An aspartate sits on a loop at the edge of a largely hydrophobic surface, offering a polar handhold beside a long run of leucines, valines and isoleucines. That surface belongs to our target, large ribosomal subunit protein uL10 from Thermosipho africanus.

Target sequence: MLTRAQKEQLVKELSEVFKNSSLILFSDYKGLNVAQITDLRKKLREKLADGARYKVIKNSVAYLALKEAGYNVEEIEDVFSGPLAILYVEDGDPIEAIKVIYDFSKEMKGIPSFKGLYLDGKFFSADEVENLSKLPSKEQLLAMVVSGVQGPIRGLVNVLSGTLKNLLYALNAIKDKKSE

Starting minibinder: SDEERAEIQAEADELAEGMSDEAKAYLDRVVRLIFQVMDGEDASPEELRAIGERMYATLIKAVVAMA

The predicted pose of the binder on its target:
Amino acid sequence: MLTRAQKEQLVKELSEVFKNSSLILFSDYKGLNVAQITDLRKKLREKLADGARYKVIKNSVAYLALKEAGYNVEEIEDVFSGPLAILYVEDGDPIEAIKVIYDFSKEMKGIPSFKGLYLDGKFFSADEVENLSKLPSKEQLLAMVVSGVQGPIRGLVNVLSGTLKNLLYALNAIKDKKSE
Amino acid sequence: SDEERAEIQAEADELAEGMSDEAKAYLDRVVRLIFQVMDGEDASPEELRAIGERMYATLIKAVVAMA
């Protein structure tokens, strides 16, 4: 059990991490055993080295650390119910990290499940994680550009269109309810 | 070629329908970077890499702006 001072220090340390993170992804790890969590961490390390971490964090600590880091945690209060593990990226490609955990979850029949994410400070809901995973990684985009292949230009447009259409669908549904 | 540019511009214009002005601006920047790659007949691998890094950063900004 942490003392109040120890909890305050942990919140402060995590707050600095979250301020410096390009990705903060919230997940429910229920159903993963220790070996599976270790495997996910290994896969993240293979792609992002020490730039990404996947950590089980108590809801109260995560809430306070994000609030201190300047996030509007009241808009995502549902994230802080039930088991919580956070993938955060301080260094490296956030799209690559999303791809790793999405592919892992798909292989594991939907576990961990997603609660949403912040990408460069903007919140994306759980059902948008798949579309974000379809964006080209930095390495993929550089390979397309260096090769000079005309196909990569079309692929970039298609990926943007898919992400945009999902967002527009959600916005239109909200707009329609307001217009009754 | 002019034909390829017109096709790329048309696809980008179709995608831009319904976007905010901020998202459109980032998309336009991506299109201009694509054209710069097309015009760089003698571009070094290092120059192409720099353009690709700028494209990646701009793409992320466009996605964030659309949310």

Every structure and binding effect here is computed, not measured.

The binder has three helices and 67 residues, and all target residues named below are numbered 93 or higher. At the start, binder helix 3 makes most of the contacts, with Y56 hydrogen-bonding to that aspartate, D93. Each design adds mutations to the current lead, the best sequence so far.

## Design 1: G52Y+V63S

In helix 3, G52 grazes target L141, L142 and V145, while V63 rests against F124 and L135. The short version for G52Y+V63S: far worse predicted binding. No reliable pose emerges. Tyrosine may not fit where glycine sits, and serine gives up a hydrophobic side chain, so either could be responsible.

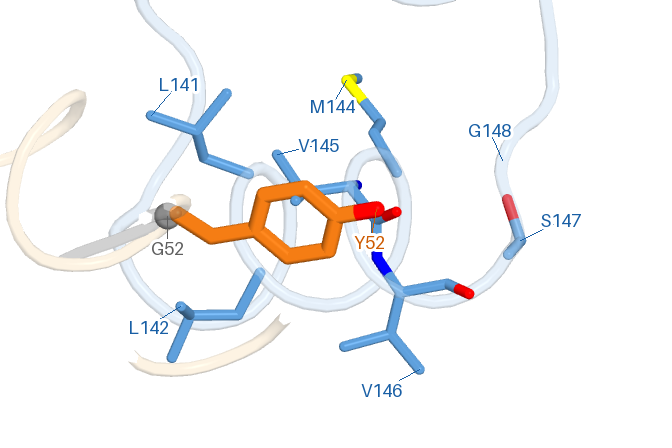
G52Y laid onto the earlier pose near target L141, L142 and V145, with the old side chain gray, the new one orange and target residues blue. Dashes in these pictures mark polar contacts in a single prediction; the description keeps to bonds found in a majority of the models.

## Design 2: M38E+Y56H+V64I

M38 in helix 2 brushes target I153, Y56 touches D93, I95, S137, K138 and L141, and V64 meets L119 and K122. Next to the current lead, this variant is predicted to bind better, and it takes over.

H56 loses D93 and I95 but hydrogen-bonds to the K138 backbone. E38 settles against I153, and I64 adds D120. Extra packing may offset the smaller ring, though no single mutation can take the credit.

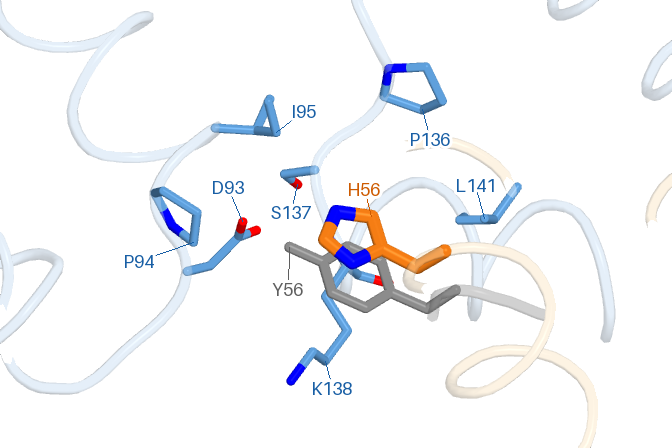
Y56H beside target D93, I95, K138 and L141.

## Design 3: E38L+M55F+A67F

E38 touches target I153, M55 lies against L141, V145 and L156, and the terminal A67 meets K122, F124 and L171. Here the trio sharply lowers predicted binding. The model finds no convincing pose, perhaps because two new phenylalanines crowd places that are already filled.

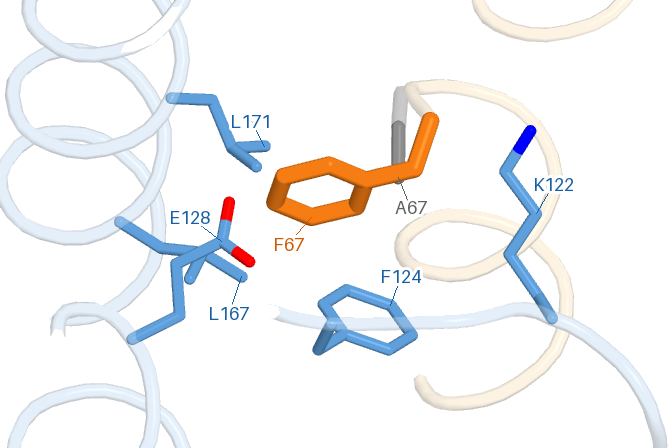
A67F laid onto the earlier pose, near target K122, F124 and L171.

## Design 4: H56Y+A62L

H56 contacts target S137, K138 and L141, while A62, further along helix 3, has no steady partner. The predicted outcome for H56Y+A62L is a gain of affinity, making this the current lead.

The restored tyrosine recovers I95 and the D93 hydrogen bond, and L62 reaches L164. Both plausibly help, one through polar pairing and the other by burying hydrophobic surface.

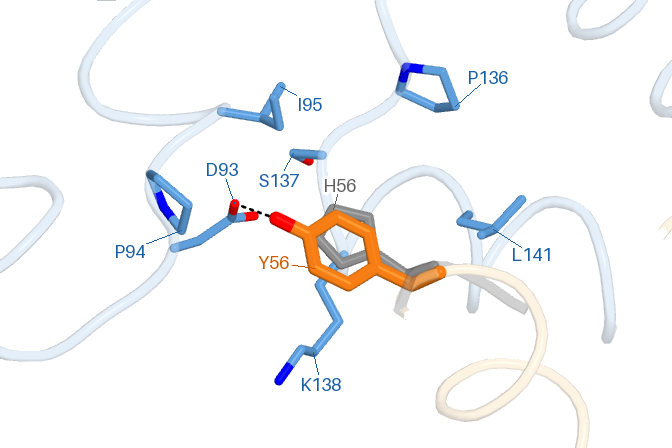
H56Y with target D93, I95, K138 and L141.

## Design 5: E4K+E41D

E4 in helix 1 leans on target I153, and the loop residue E41 skims V149. The short version: no real change in binding is expected, so the lead stays. K4 has no steady contact and D41 still skims V149, suggesting that these positions contribute little.

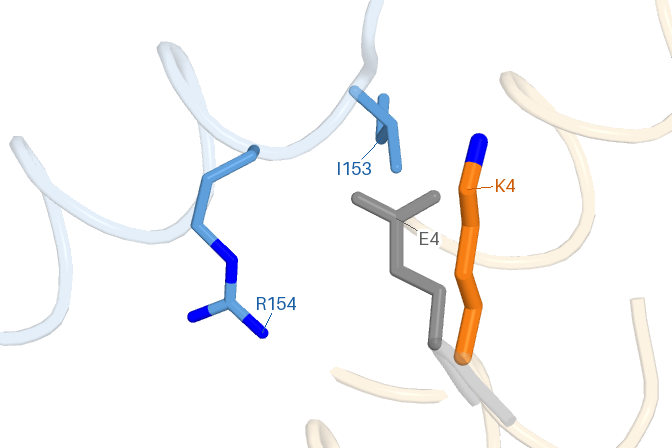
E4K near target I153 and R154.

## Design 6: I34H+E47D

I34 in helix 2 sits against target I153 and V157, while E47 in helix 3 makes no lasting contact. Next to the current lead, this variant binds worse in the model.

The pose shifts, with H34 touching L160 and L164 and hydrogen-bonding to the L160 backbone. D47 stays unengaged. The new bond apparently cannot repay the packing lost here and at binder I8, L15 and M19.

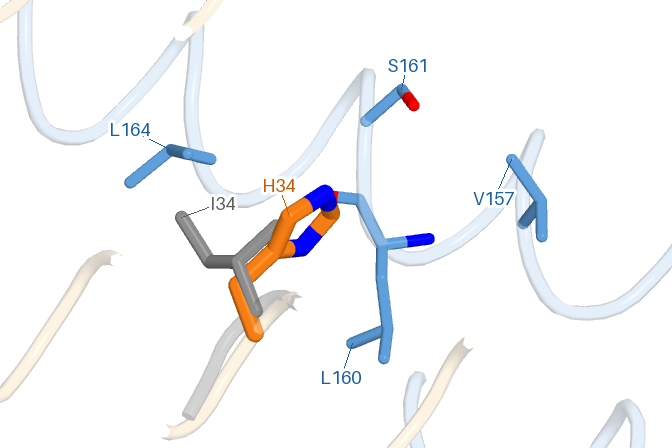
I34H near target V157, L160 and L164, with the old binder laid onto the new pose.

## Design 7: I8V+I34A

I8 in helix 1 touches target V157, and I34 covers I153 and V157. Here I8V+I34A lowers predicted binding. V8 keeps its contact, but A34 only grazes I153 and L156, and binder E11 loses its salt bridge to R154. Together with the histidine result, this suggests that position 34 needs a sizeable nonpolar side chain.

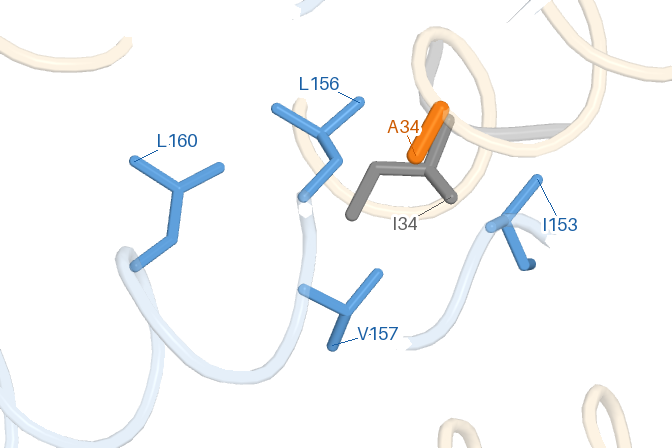
I34A facing target I153, L156 and V157.

## Design 8: E4D+L48K+A67L

E4 contacts target I153, L48 in helix 3 contacts V149, and A67 tucks against K122, F124 and L171. The predicted outcome is a loss of affinity.

D4 just brushes R154, K48 still meets V149, and L67 retains only F124. Leucine may be too large for the terminal niche, and lysine brings a charge to a nonpolar patch.

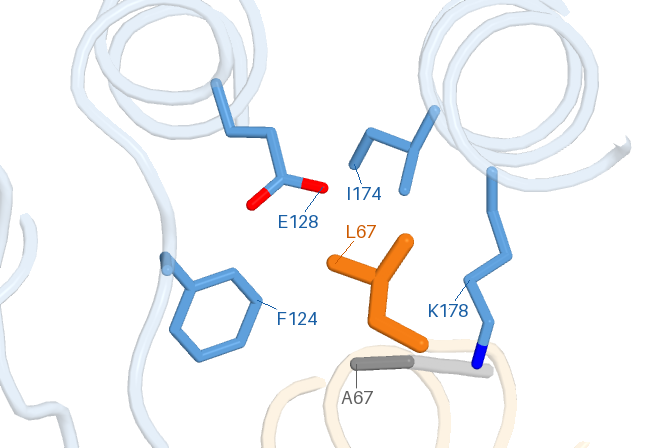
A67L near target F124, E128 and I174, with the old binder laid onto the new pose.

## Design 9: E4F+G40I+L48M

E4 lies on target I153 and L48 on V149, which the loop residue G40 also grazes. In short: far worse binding is predicted.

F4 reaches V157 and M48 adds V145, but I40 finds no steady partner, and the E11 salt bridge disappears along with contacts from binder L15 and M19. Glycine permits backbone angles that isoleucine resists, so loop strain is one possible cause.

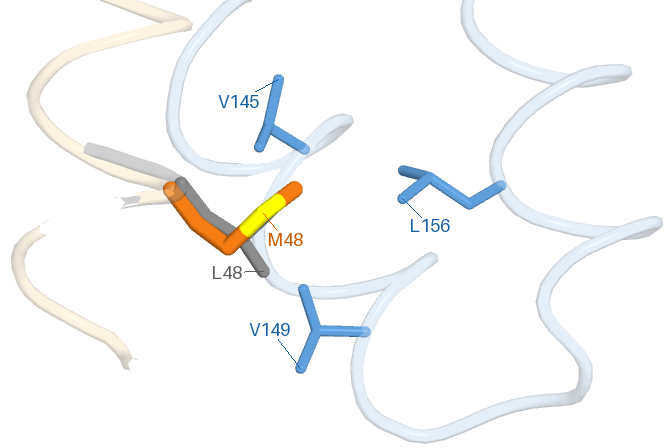
L48M near target V145, V149 and L156, with the old binder laid onto the new pose.

## Design 10: A10R+E38M

A10 in helix 1 has no steady target contact, and E38 now only skims I153. Next to the current lead, A10R+E38M is expected to bind better, and both mutations carry forward.

The restored M38 rests against I153, while R10 remains unengaged. Methionine probably suits this hydrophobic neighbor better than glutamate does, although an indirect effect of the arginine remains possible.

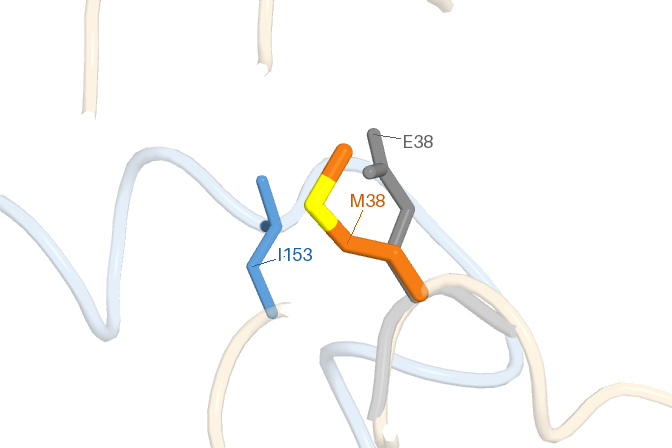
E38M beside target I153.

## Design 11: G40Y+Y56D

G40 lightly touches target V149, and Y56 hydrogen-bonds to D93 from its pocket among I95, S137, K138 and L141. Here the pair greatly lowers computed binding.

The pose shifts, Y40 grazes I153, and D56 keeps its packing only with K138 and L141. Its negative charge lies close to D93, probably turning attraction into repulsion.

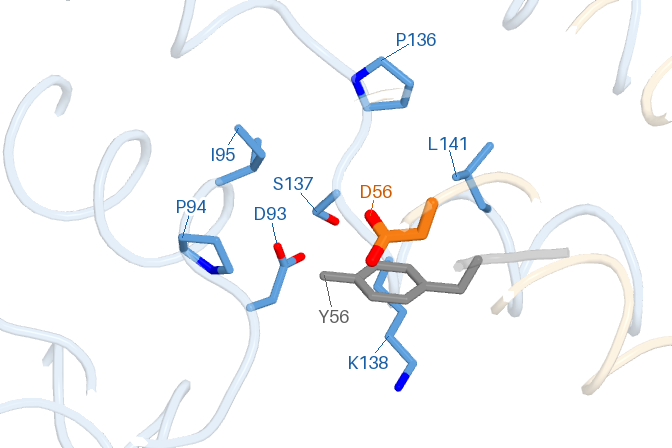
Y56D among target D93, I95, K138 and L141.

## Design 12: I60F+M66A

In helix 3, I60 touches target I95, and M66 spans L167, L168 and L171. The predicted outcome for I60F+M66A is a large loss of affinity.

F60 reaches P94, I95, L119 and D120, whereas A66 barely reaches L171 and K175. Uncovering the leucine cluster may outweigh the ring's new contacts, or the ring itself may fit poorly.

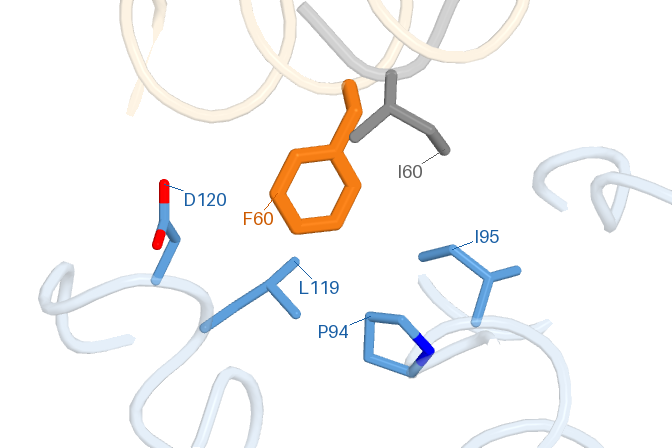
I60F with target P94, I95, L119 and D120.

## Design 13: I51W+Y56F

I51 in helix 3 brushes target V145, and Y56 holds its hydrogen bond to D93. The short version: binding is predicted to be much weaker.

W51 lies against L141 and V145. F56 still fills the pocket but has no hydroxyl to offer D93, and binder I8 and I34 both lose V157. The missing hydrogen bond, the tryptophan's bulk or both could explain the drop.

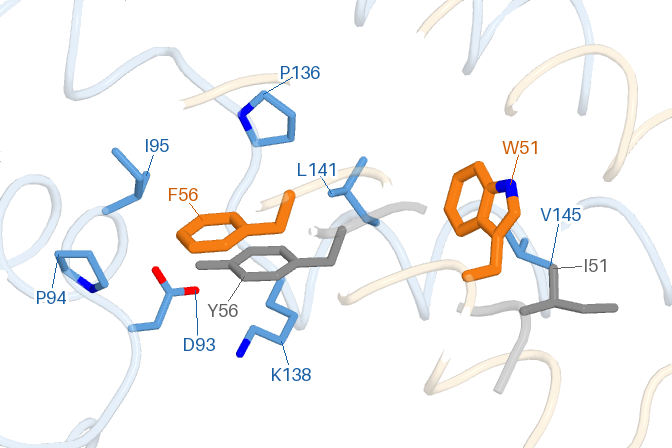
I51W+Y56F near target D93, I95, L141 and V145.

## Design 14: G40V+M55V

G40 skims target V149, while M55 bridges L141, V145 and L156. Next to the current lead, this variant is modelled to bind far worse.

The pose shifts, V55 keeps only L141, and V40 has no steady partner. Valine is probably too short to replace methionine here, and it may also strain the loop.

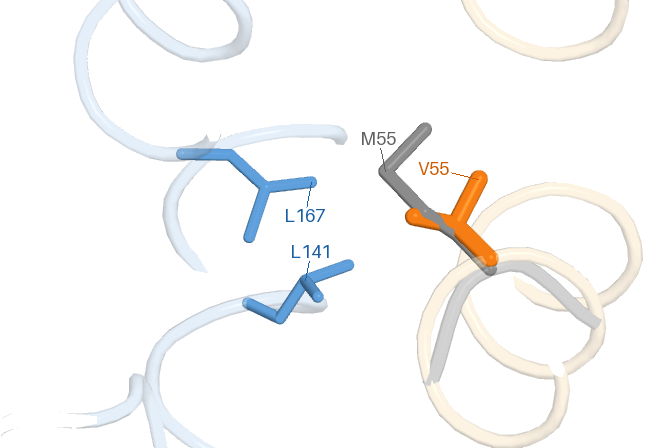
M55V near target L141 and L167, with the old binder laid onto the new pose.

## Design 15: E11Y+E17Y

E11 in helix 1 forms a salt bridge with target R154, and the loop residue E17 makes no regular contact. Here E11Y+E17Y steeply lowers predicted binding.

Y11 touches S161 instead, Y17 stays unengaged, and binder I34 loses I153. The broken charge pair is the likeliest explanation, though E11Y is not tested alone.

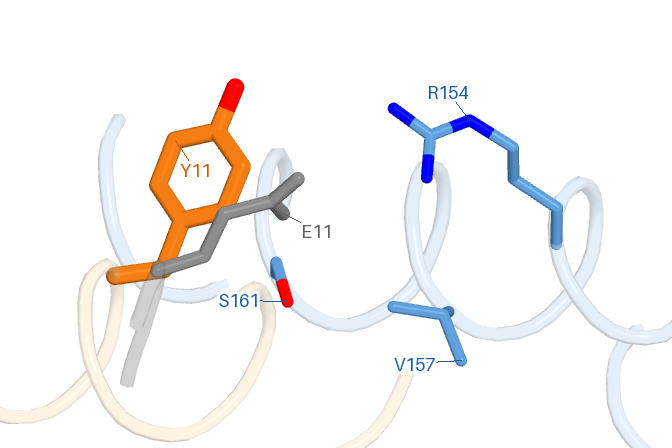
E11Y near target R154, V157 and S161.

## Design 16: E7Q+Y56I+L59I

E7 in helix 1 grazes target R154, Y56 occupies the D93 pocket, and L59 contacts P136, L160 and L164. The predicted outcome is a large loss of affinity, with no trustworthy pose to explain it. Isoleucine's side chain cannot hydrogen-bond to D93, and two new beta-branched residues may disturb helix 3.

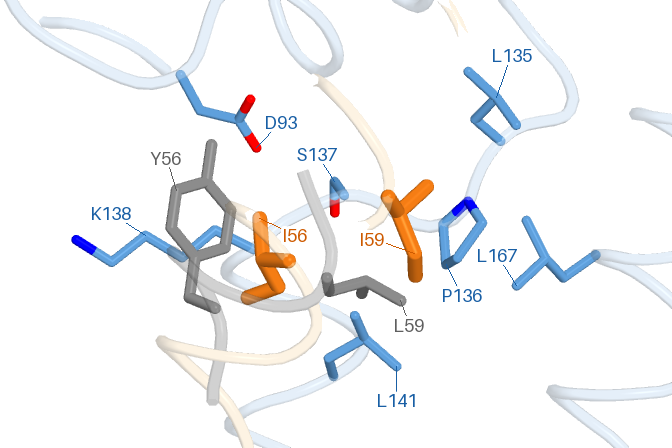
Y56I+L59I with target D93, P136, K138 and L141.

## What this target wants

The overall best is design 10, which differs from the start by A10R+A62L+V64I. It is predicted to bind far better than the starting minibinder, with a confidently modelled interface.

Final sequence: SDEERAEIQREADELAEGMSDEAKAYLDRVVRLIFQVMDGEDASPEELRAIGERMYATLIKLVIAMA

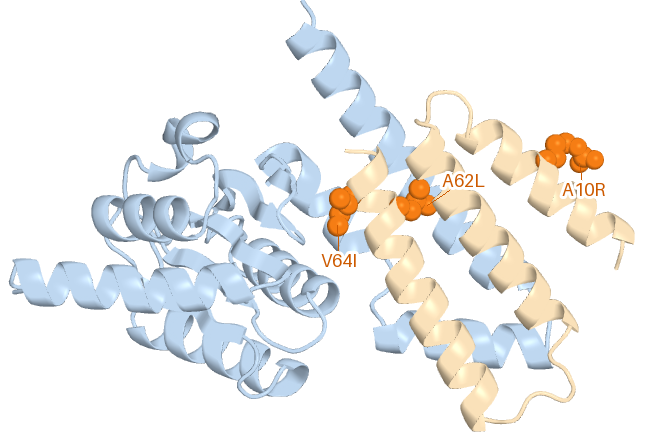
The final complex, with the target pale blue, the binder pale orange and the side chains that differ from the start as orange spheres.

Because mutations always come in groups, the lessons for single positions are inferences. The predictions favor a hydrophobic face on binder helix 3: long, flexible methionines at 55 and 66, and aliphatic side chains at 48, 59, 60, 62, 63 and 64. At 56 they favor a ring that can hydrogen-bond. Tyrosine reaches target D93 and histidine also appears in an improved design, whereas designs with phenylalanine, isoleucine or aspartate there all fare far worse.

Beyond helix 3, they favor nonpolar I34, V37 and M38 around target I153, and an acidic E11 opposite R154. They argue against adding bulk at binder G40, G52 or A67, shortening I34, M55 or M66, and placing a negative charge beside target D93.